# Designing a minibinder against NADH-quinone oxidoreductase subunit C

Target, NADH-quinone oxidoreductase subunit C from Bacillales: MEEHVQLTPLERYVTRIGEKFGESAIENAYINELAKHVPTLVIQKEQWKEVARFLKEDESLHFEYLSNLHGIDYEDRMEMYYHFYSYKHRQNLAVKIVLPRENPSVCSVAEIWGGADWSERETYDLLGIHFAGHPNLTRIMLPDDWVGYPLRKDYVEYDEEV

Starting binder: GIFDKFAKQVEKNLEILKNTEDDKEKAKLLIELEISYYEMKKLAKTEEEKKIYRKLIREYLKDGKKTIDPNPEEISYLYEEVNREIGEKLNQ

Computed backbone of the complex, before any changes:
Amino acid sequence: MEEHVQLTPLERYVTRIGEKFGESAIENAYINELAKHVPTLVIQKEQWKEVARFLKEDESLHFEYLSNLHGIDYEDRMEMYYHFYSYKHRQNLAVKIVLPRENPSVCSVAEIWGGADWSERETYDLLGIHFAGHPNLTRIMLPDDWVGYPLRKDYVEYDEEV
Amino acid sequence: GIFDKFAKQVEKNLEILKNTEDDKEKAKLLIELEISYYEMKKLAKTEEEKKIYRKLIREYLKDGKKTIDPNPEEISYLYEEVNREIGEKLNQ
Repeated sequence: MEEHVQLTPLERYVTRIGEKFGESAIENAYINELAKHVPTLVIQKEQWKEVARFLKEDESLHFEYLSNLHGIDYEDRMEMYYHFYSYKHRQNLAVKIVLPRENPSVCSVAEIWGGADWSERETYDLLGIHFAGHPNLTRIMLPDDWVGYPLRKDYVEYDEEV
Repeated sequence: GIFDKFAKQVEKNLEILKNTEDDKEKAKLLIELEISYYEMKKLAKTEEEKKIYRKLIREYLKDGKKTIDPNPEEISYLYEEVNREIGEKLNQ
């Protein structure tokens, strides 16, 4: 007789997303001990936009709030990292999307969460990750004619034009 | 003018950032810097203002882009925490 009938939040997310998109949509699932034990899913980039829409629209998930997104340069790859919260269910979720370092691109979620608009532009401006479908993906911090993406780990300090 | 206000704020925040060891305070400073640079980009009209803006961008790239933490996932959590604190304050 099983005594642990209720699923953890992470198990529930994995089950629900797997039912909708298949198990291959989830590349990994873990509890992030370094980030206050937030349940974390690694989602296949090709399915990200549809999974993202499902995260917001599914009644059992219902992640109304995207609290932060951040790009990370690991030299051999890029990653996107998203933090979500469901006020309805009082549950959090982090999502990670692994990108190739050469020509990194992922679907924009700005039409799903308006708060992503600014943060995707920031990520593009500083890291050079492209967000397919973003309505206005232009630089916000650096001059428009600036060459390169300064948060990349291989970026050379700009002072060649003395 | 308004441009000069943001330029002085950037100079001040870059100096504070150099001397800040707390990662959460670094995250707050970086958010404020990004906003200030966005405003300066929009406001710079004269060649003198454009030169100041570009000079401060170069200072940011030398000083402000230093890694806050070698664990980028932990850094992302700090930004989420700062954003949540802003939301709690507004809900008071």

All structures and outcomes here are computed, and no affinity is measured.

## The target's Asn68, Lys96 and Met141

Problem: How does the starting binder respond to S76V+Y79M?

Solution: The modelled interface deteriorates. Val76 rests against target His70 and Tyr81 but loses serine's hydrogen bonds to target Asn68. Met79 gives up tyrosine's packing on target His70. Either loss could contribute, and the start remains the running best.

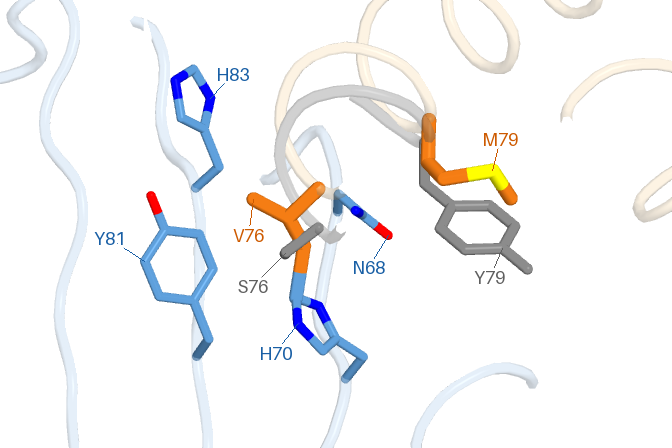
S76V+Y79M beside target Asn68, His70, Tyr81 and His83, with old side chains gray, new ones orange and target residues blue. The close-ups each come from a single predicted structure, whose polar contacts are dashed; the description keeps to bonds found in a majority of the models.

Problem: What about K62R+S76V?

Solution: Predicted binding is weaker. Neither residue at binder position 62 touches the target steadily, while Val76 again loses the Asn68 bonds. Removing serine's hydroxyl is the likelier cause.

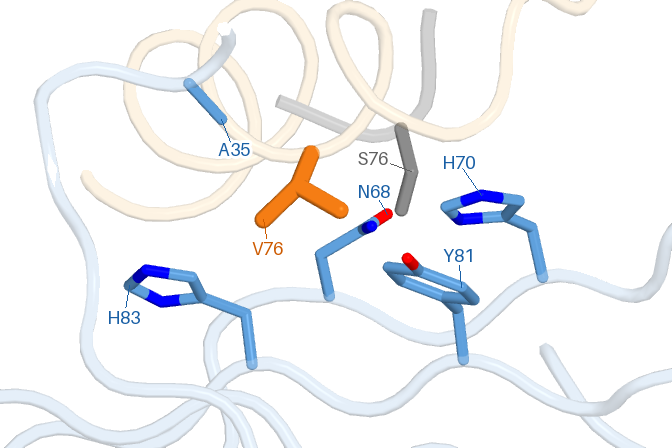
S76V near target Asn68, His70, Tyr81 and His83.

Problem: What does I57L+E73Q do?

Solution: The pair is predicted to be harmful. Binder Glu73 hydrogen-bonds to target Tyr30 and Asn32 and forms a salt bridge with Lys96; neutral glutamine only grazes them, suggesting that the charge matters. Leu57 keeps target Leu142 and Trp146 but loses Met141.

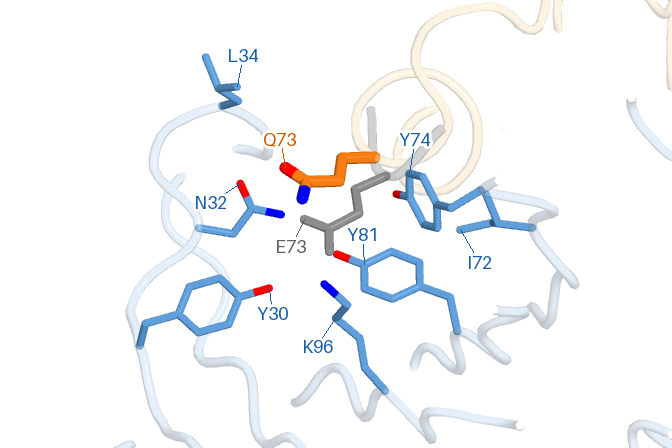
E73Q near target Tyr30, Asn32, Tyr81 and Lys96.

Problem: How does I57K+N71Y fare?

Solution: The modelled interface deteriorates sharply. The mutant cannot be placed reliably, so its contacts are unknown. Binder Asn71, in a loop, has no lasting contact to lose, but Ile57 sits against target Met141, Leu142 and Trp146, where burying a charge is probably costly.

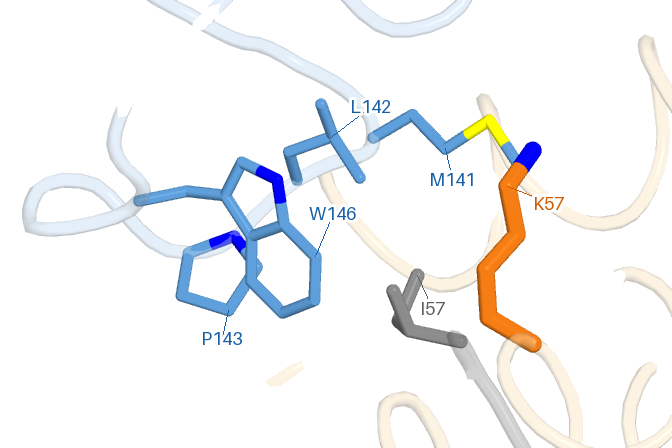
I57K laid onto the earlier design's pose, with target Met141, Leu142, Pro143 and Trp146.

## Around the target's Ser67

Problem: What follows from I57L+E80H?

Solution: Predicted binding is stronger, and this mutant becomes the running best. His80 keeps glutamate's packing on target Ser67 and His83 and adds hydrogen bonds to Ser67 and Asn92. Leu57 stays hydrophobic, covering target Met141 and Leu142. The two mutations' contributions cannot be separated.

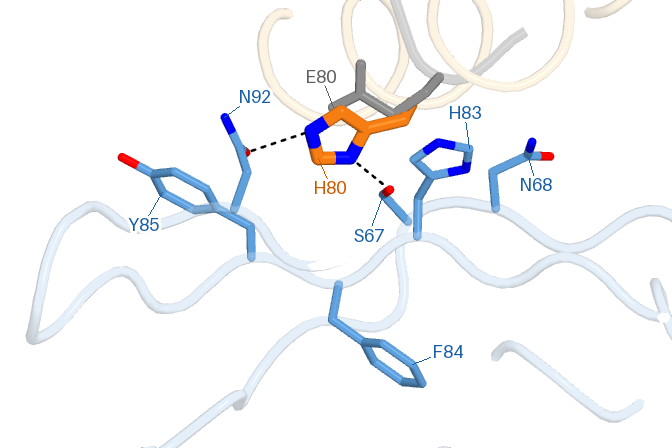
E80H among target Ser67, His83, Tyr85 and Asn92.

Problem: How does the running best take Y77S+H80Q?

Solution: Predicted binding is much weaker. Binder Tyr77 spans target Ala35, Lys36, Val38 and His83, whereas serine reaches only Ala35. Gln80 trades hydrogen bonds with target Ser67 and Asn92 for others with His83 and the Phe84 backbone. The missing aromatic surface plausibly explains much of the drop.

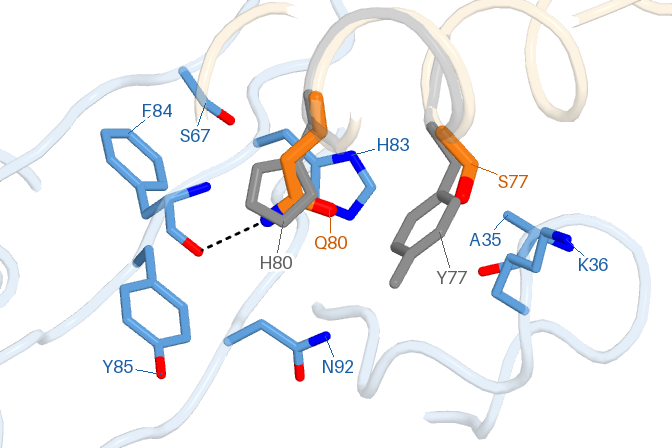
Y77S+H80Q near target Ala35, Lys36, Ser67, His83 and Asn92.

Problem: What happens with S76N+Y79W?

Solution: The modelled interface deteriorates greatly. Asn76 keeps a backbone bond to target Asn68 and a bond to His70, but loses serine's side-chain bonds to Asn68 and His83. Trp79 touches target Asn68 and His70, as tyrosine does. Both replacements are larger, so crowding may contribute.

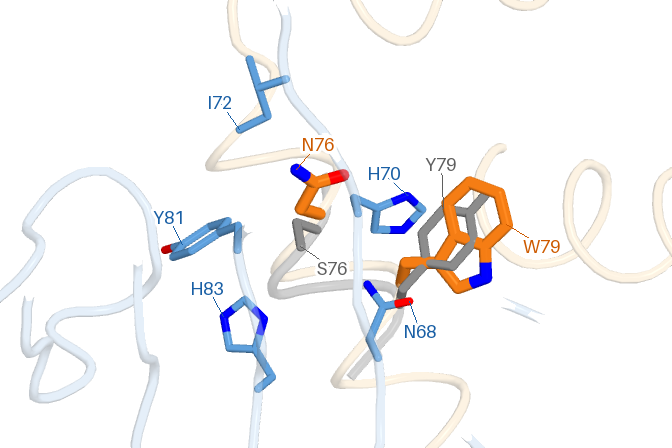
S76N+Y79W beside target Asn68, His70, Tyr81 and His83.

Problem: What is the effect of K62R+G87H?

Solution: The pair is predicted to be helpful and joins the running best. Where glycine has no side chain to offer, His87 lies against target Tyr65 and Tyr87, and nearby binder Glu88 gains a hydrogen bond to Tyr87. Arg62 merely brushes target Glu157. The added ring packing is a plausible, though unisolated, cause.

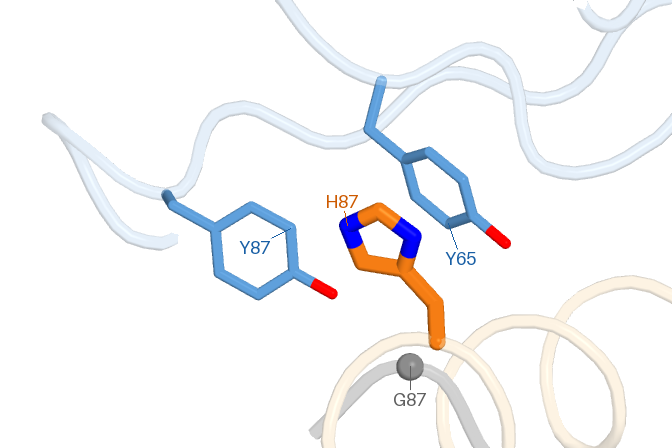
G87H with target Tyr65 and Tyr87.

Problem: Where does Y38L+H80N leave the design?

Solution: Predicted binding is about unchanged, so the running best stands. Leu38 covers target Trp118 and Ile140, as tyrosine does. Asn80 loses target Tyr85 but retains the Ser67 hydrogen bond and His83 packing. Neither ring appears essential.

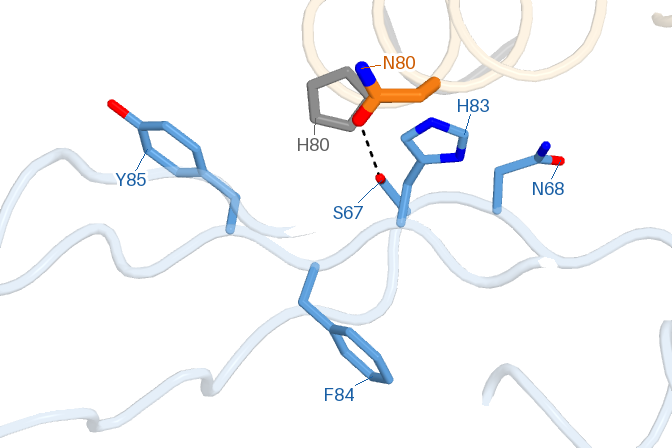
H80N near target Ser67, His83 and Tyr85.

## The target's charged residues and neighbouring surfaces

Problem: How does K65R+E73K turn out?

Solution: It is predicted to be very harmful. Arg65 stays on target Leu151, exchanging a bond to the Arg152 backbone for a salt bridge with Glu122. Lys73 loses the salt bridge to target Lys96 and hydrogen bonds to Asn32 and Tyr74. That charge reversal probably dominates.

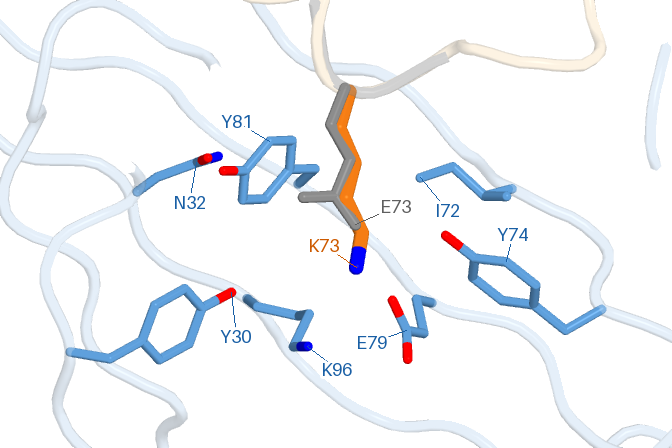
E73K near target Asn32, Tyr74, Glu79, Tyr81 and Lys96.

Problem: What comes of L57Q+Y79Q?

Solution: Predicted binding is far weaker, and no dependable pose emerges. In the running best, Leu57 meets target Met141 and Leu142, and Tyr79 meets target Asn68 and His70. Polar, flexible glutamine presumably replaces this packing poorly at one or both sites.

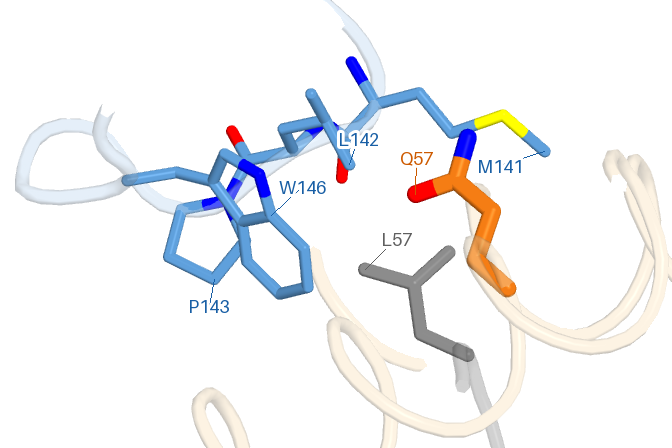
L57Q laid onto the earlier design's pose, with target Met141, Leu142, Pro143 and Trp146.

Problem: How does K65R+E73R compare with the running best?

Solution: The modelled interface deteriorates severely. Arg65 again pairs with target Glu122, while Arg73 loses glutamate's polar bonds and puts positive charge beside target Lys96. This suggests position 73 needs an acid, although the mutation at 65 is not cleared.

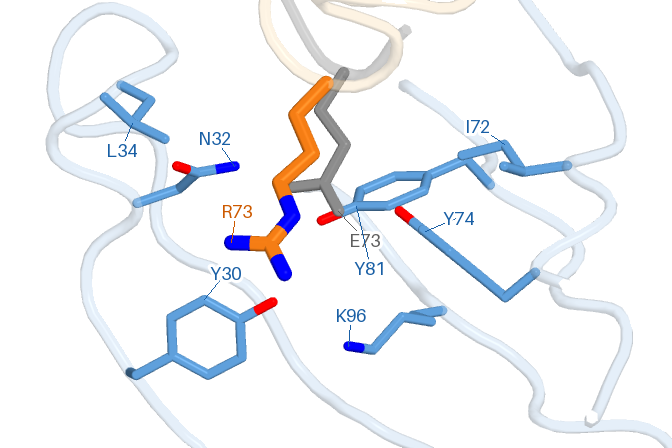
E73R near target Asn32, Tyr74, Tyr81 and Lys96.

Problem: What does E34K+G64K bring?

Solution: The modelled interface improves, giving a new running best. Lys34 makes little contact but removes a negative charge from beside target Glu122. Lys64, replacing a glycine without steady contacts, forms a salt bridge with Glu122 and lies along target Leu151. Binder Tyr38 also gains a hydrogen bond to Glu122. Both mutations may help by complementing this acid.

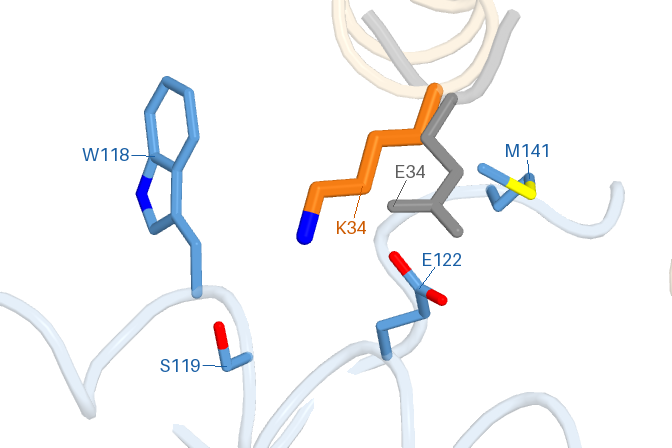
E34K near target Trp118, Ser119, Glu122 and Met141.

Problem: What results from K64I+S76Q?

Solution: Predicted binding is weaker. Ile64 keeps target Leu151 but loses the Glu122 salt bridge, though binder Lys34 now forms one. Gln76 preserves serine's contacts with target Asn68, His70 and Tyr81. The contacts do not clearly explain the decline.

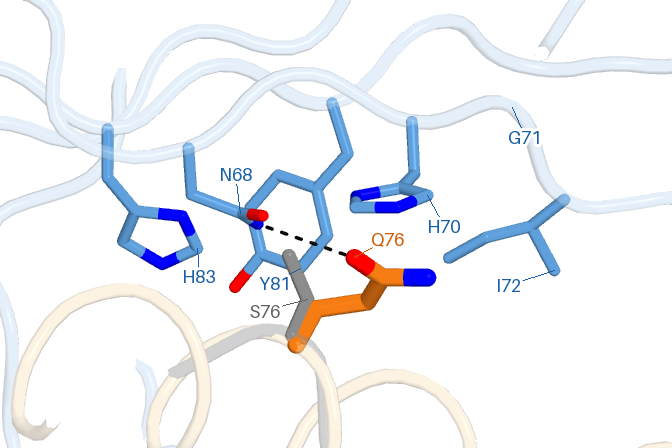
S76Q among target Asn68, His70, Tyr81 and His83.

Problem: How does H80S+E88M perform?

Solution: The pair is predicted to be harmless but no improvement, and is not kept. Ser80 still touches target Ser67 and His83, without the Ser67 hydrogen bond. Met88 still rests on target Tyr87, and binder His87 gains a bond to that tyrosine, perhaps replacing glutamate's.

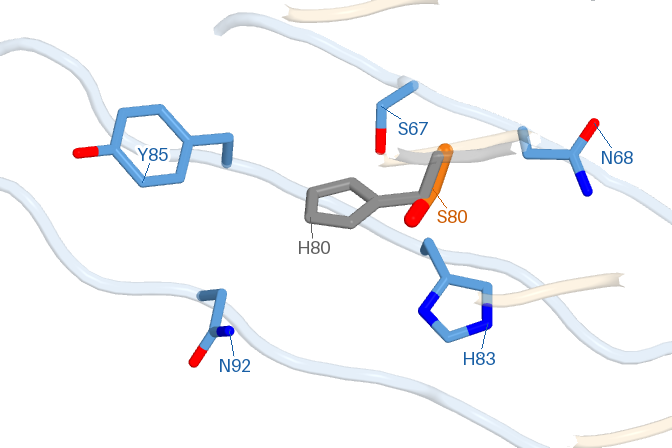
H80S near target Ser67, His83, Tyr85 and Asn92.

## What the target wants

The overall best carries E34K+I57L+K62R+G64K+E80H+G87H, with a confidently modelled interface and much stronger predicted binding than the start.

Final binder: GIFDKFAKQVEKNLEILKNTEDDKEKAKLLIELKISYYEMKKLAKTEEEKKIYRKLLREYLRDKKKTIDPNPEEISYLYHEVNREIHEKLNQ

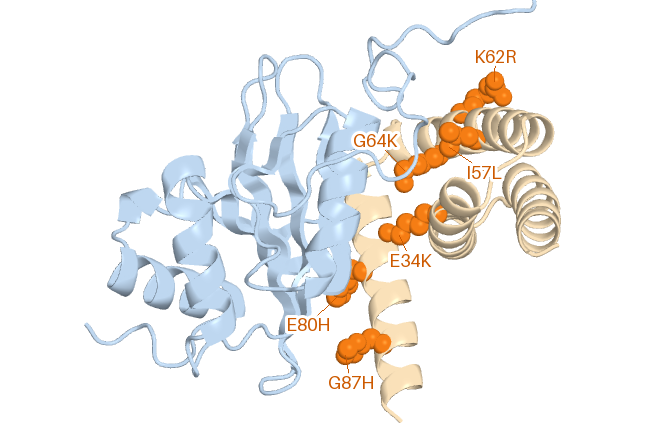
The final complex, with the target pale blue, the binder pale orange and side chains that differ from the start as orange spheres.

Although mutations come in pairs, the predictions favor a consistent pattern. On binder helix 4, they favor an acid at 73 facing target Lys96, small polar serine at 76 beside target Asn68, and tyrosines at 77 and 79 for packing. Histidine at 87 suits target Tyr65 and Tyr87, while position 80 tolerates histidine, asparagine or serine.

On helices 2 and 3, they favor leucine or isoleucine at 57 against target Met141 and Leu142, tyrosine or leucine at 38 against target Trp118 and Ile140, and lysines at 34 and 64 near target Glu122. Binder Lys41 and Arg54, never mutated, form salt bridges with target Asp144 and Asp145.

The predictions argue against polar or charged residues at binder position 57, neutralizing or reversing the charge at 73, enlarging Ser76, and removing the rings at 77 and 79.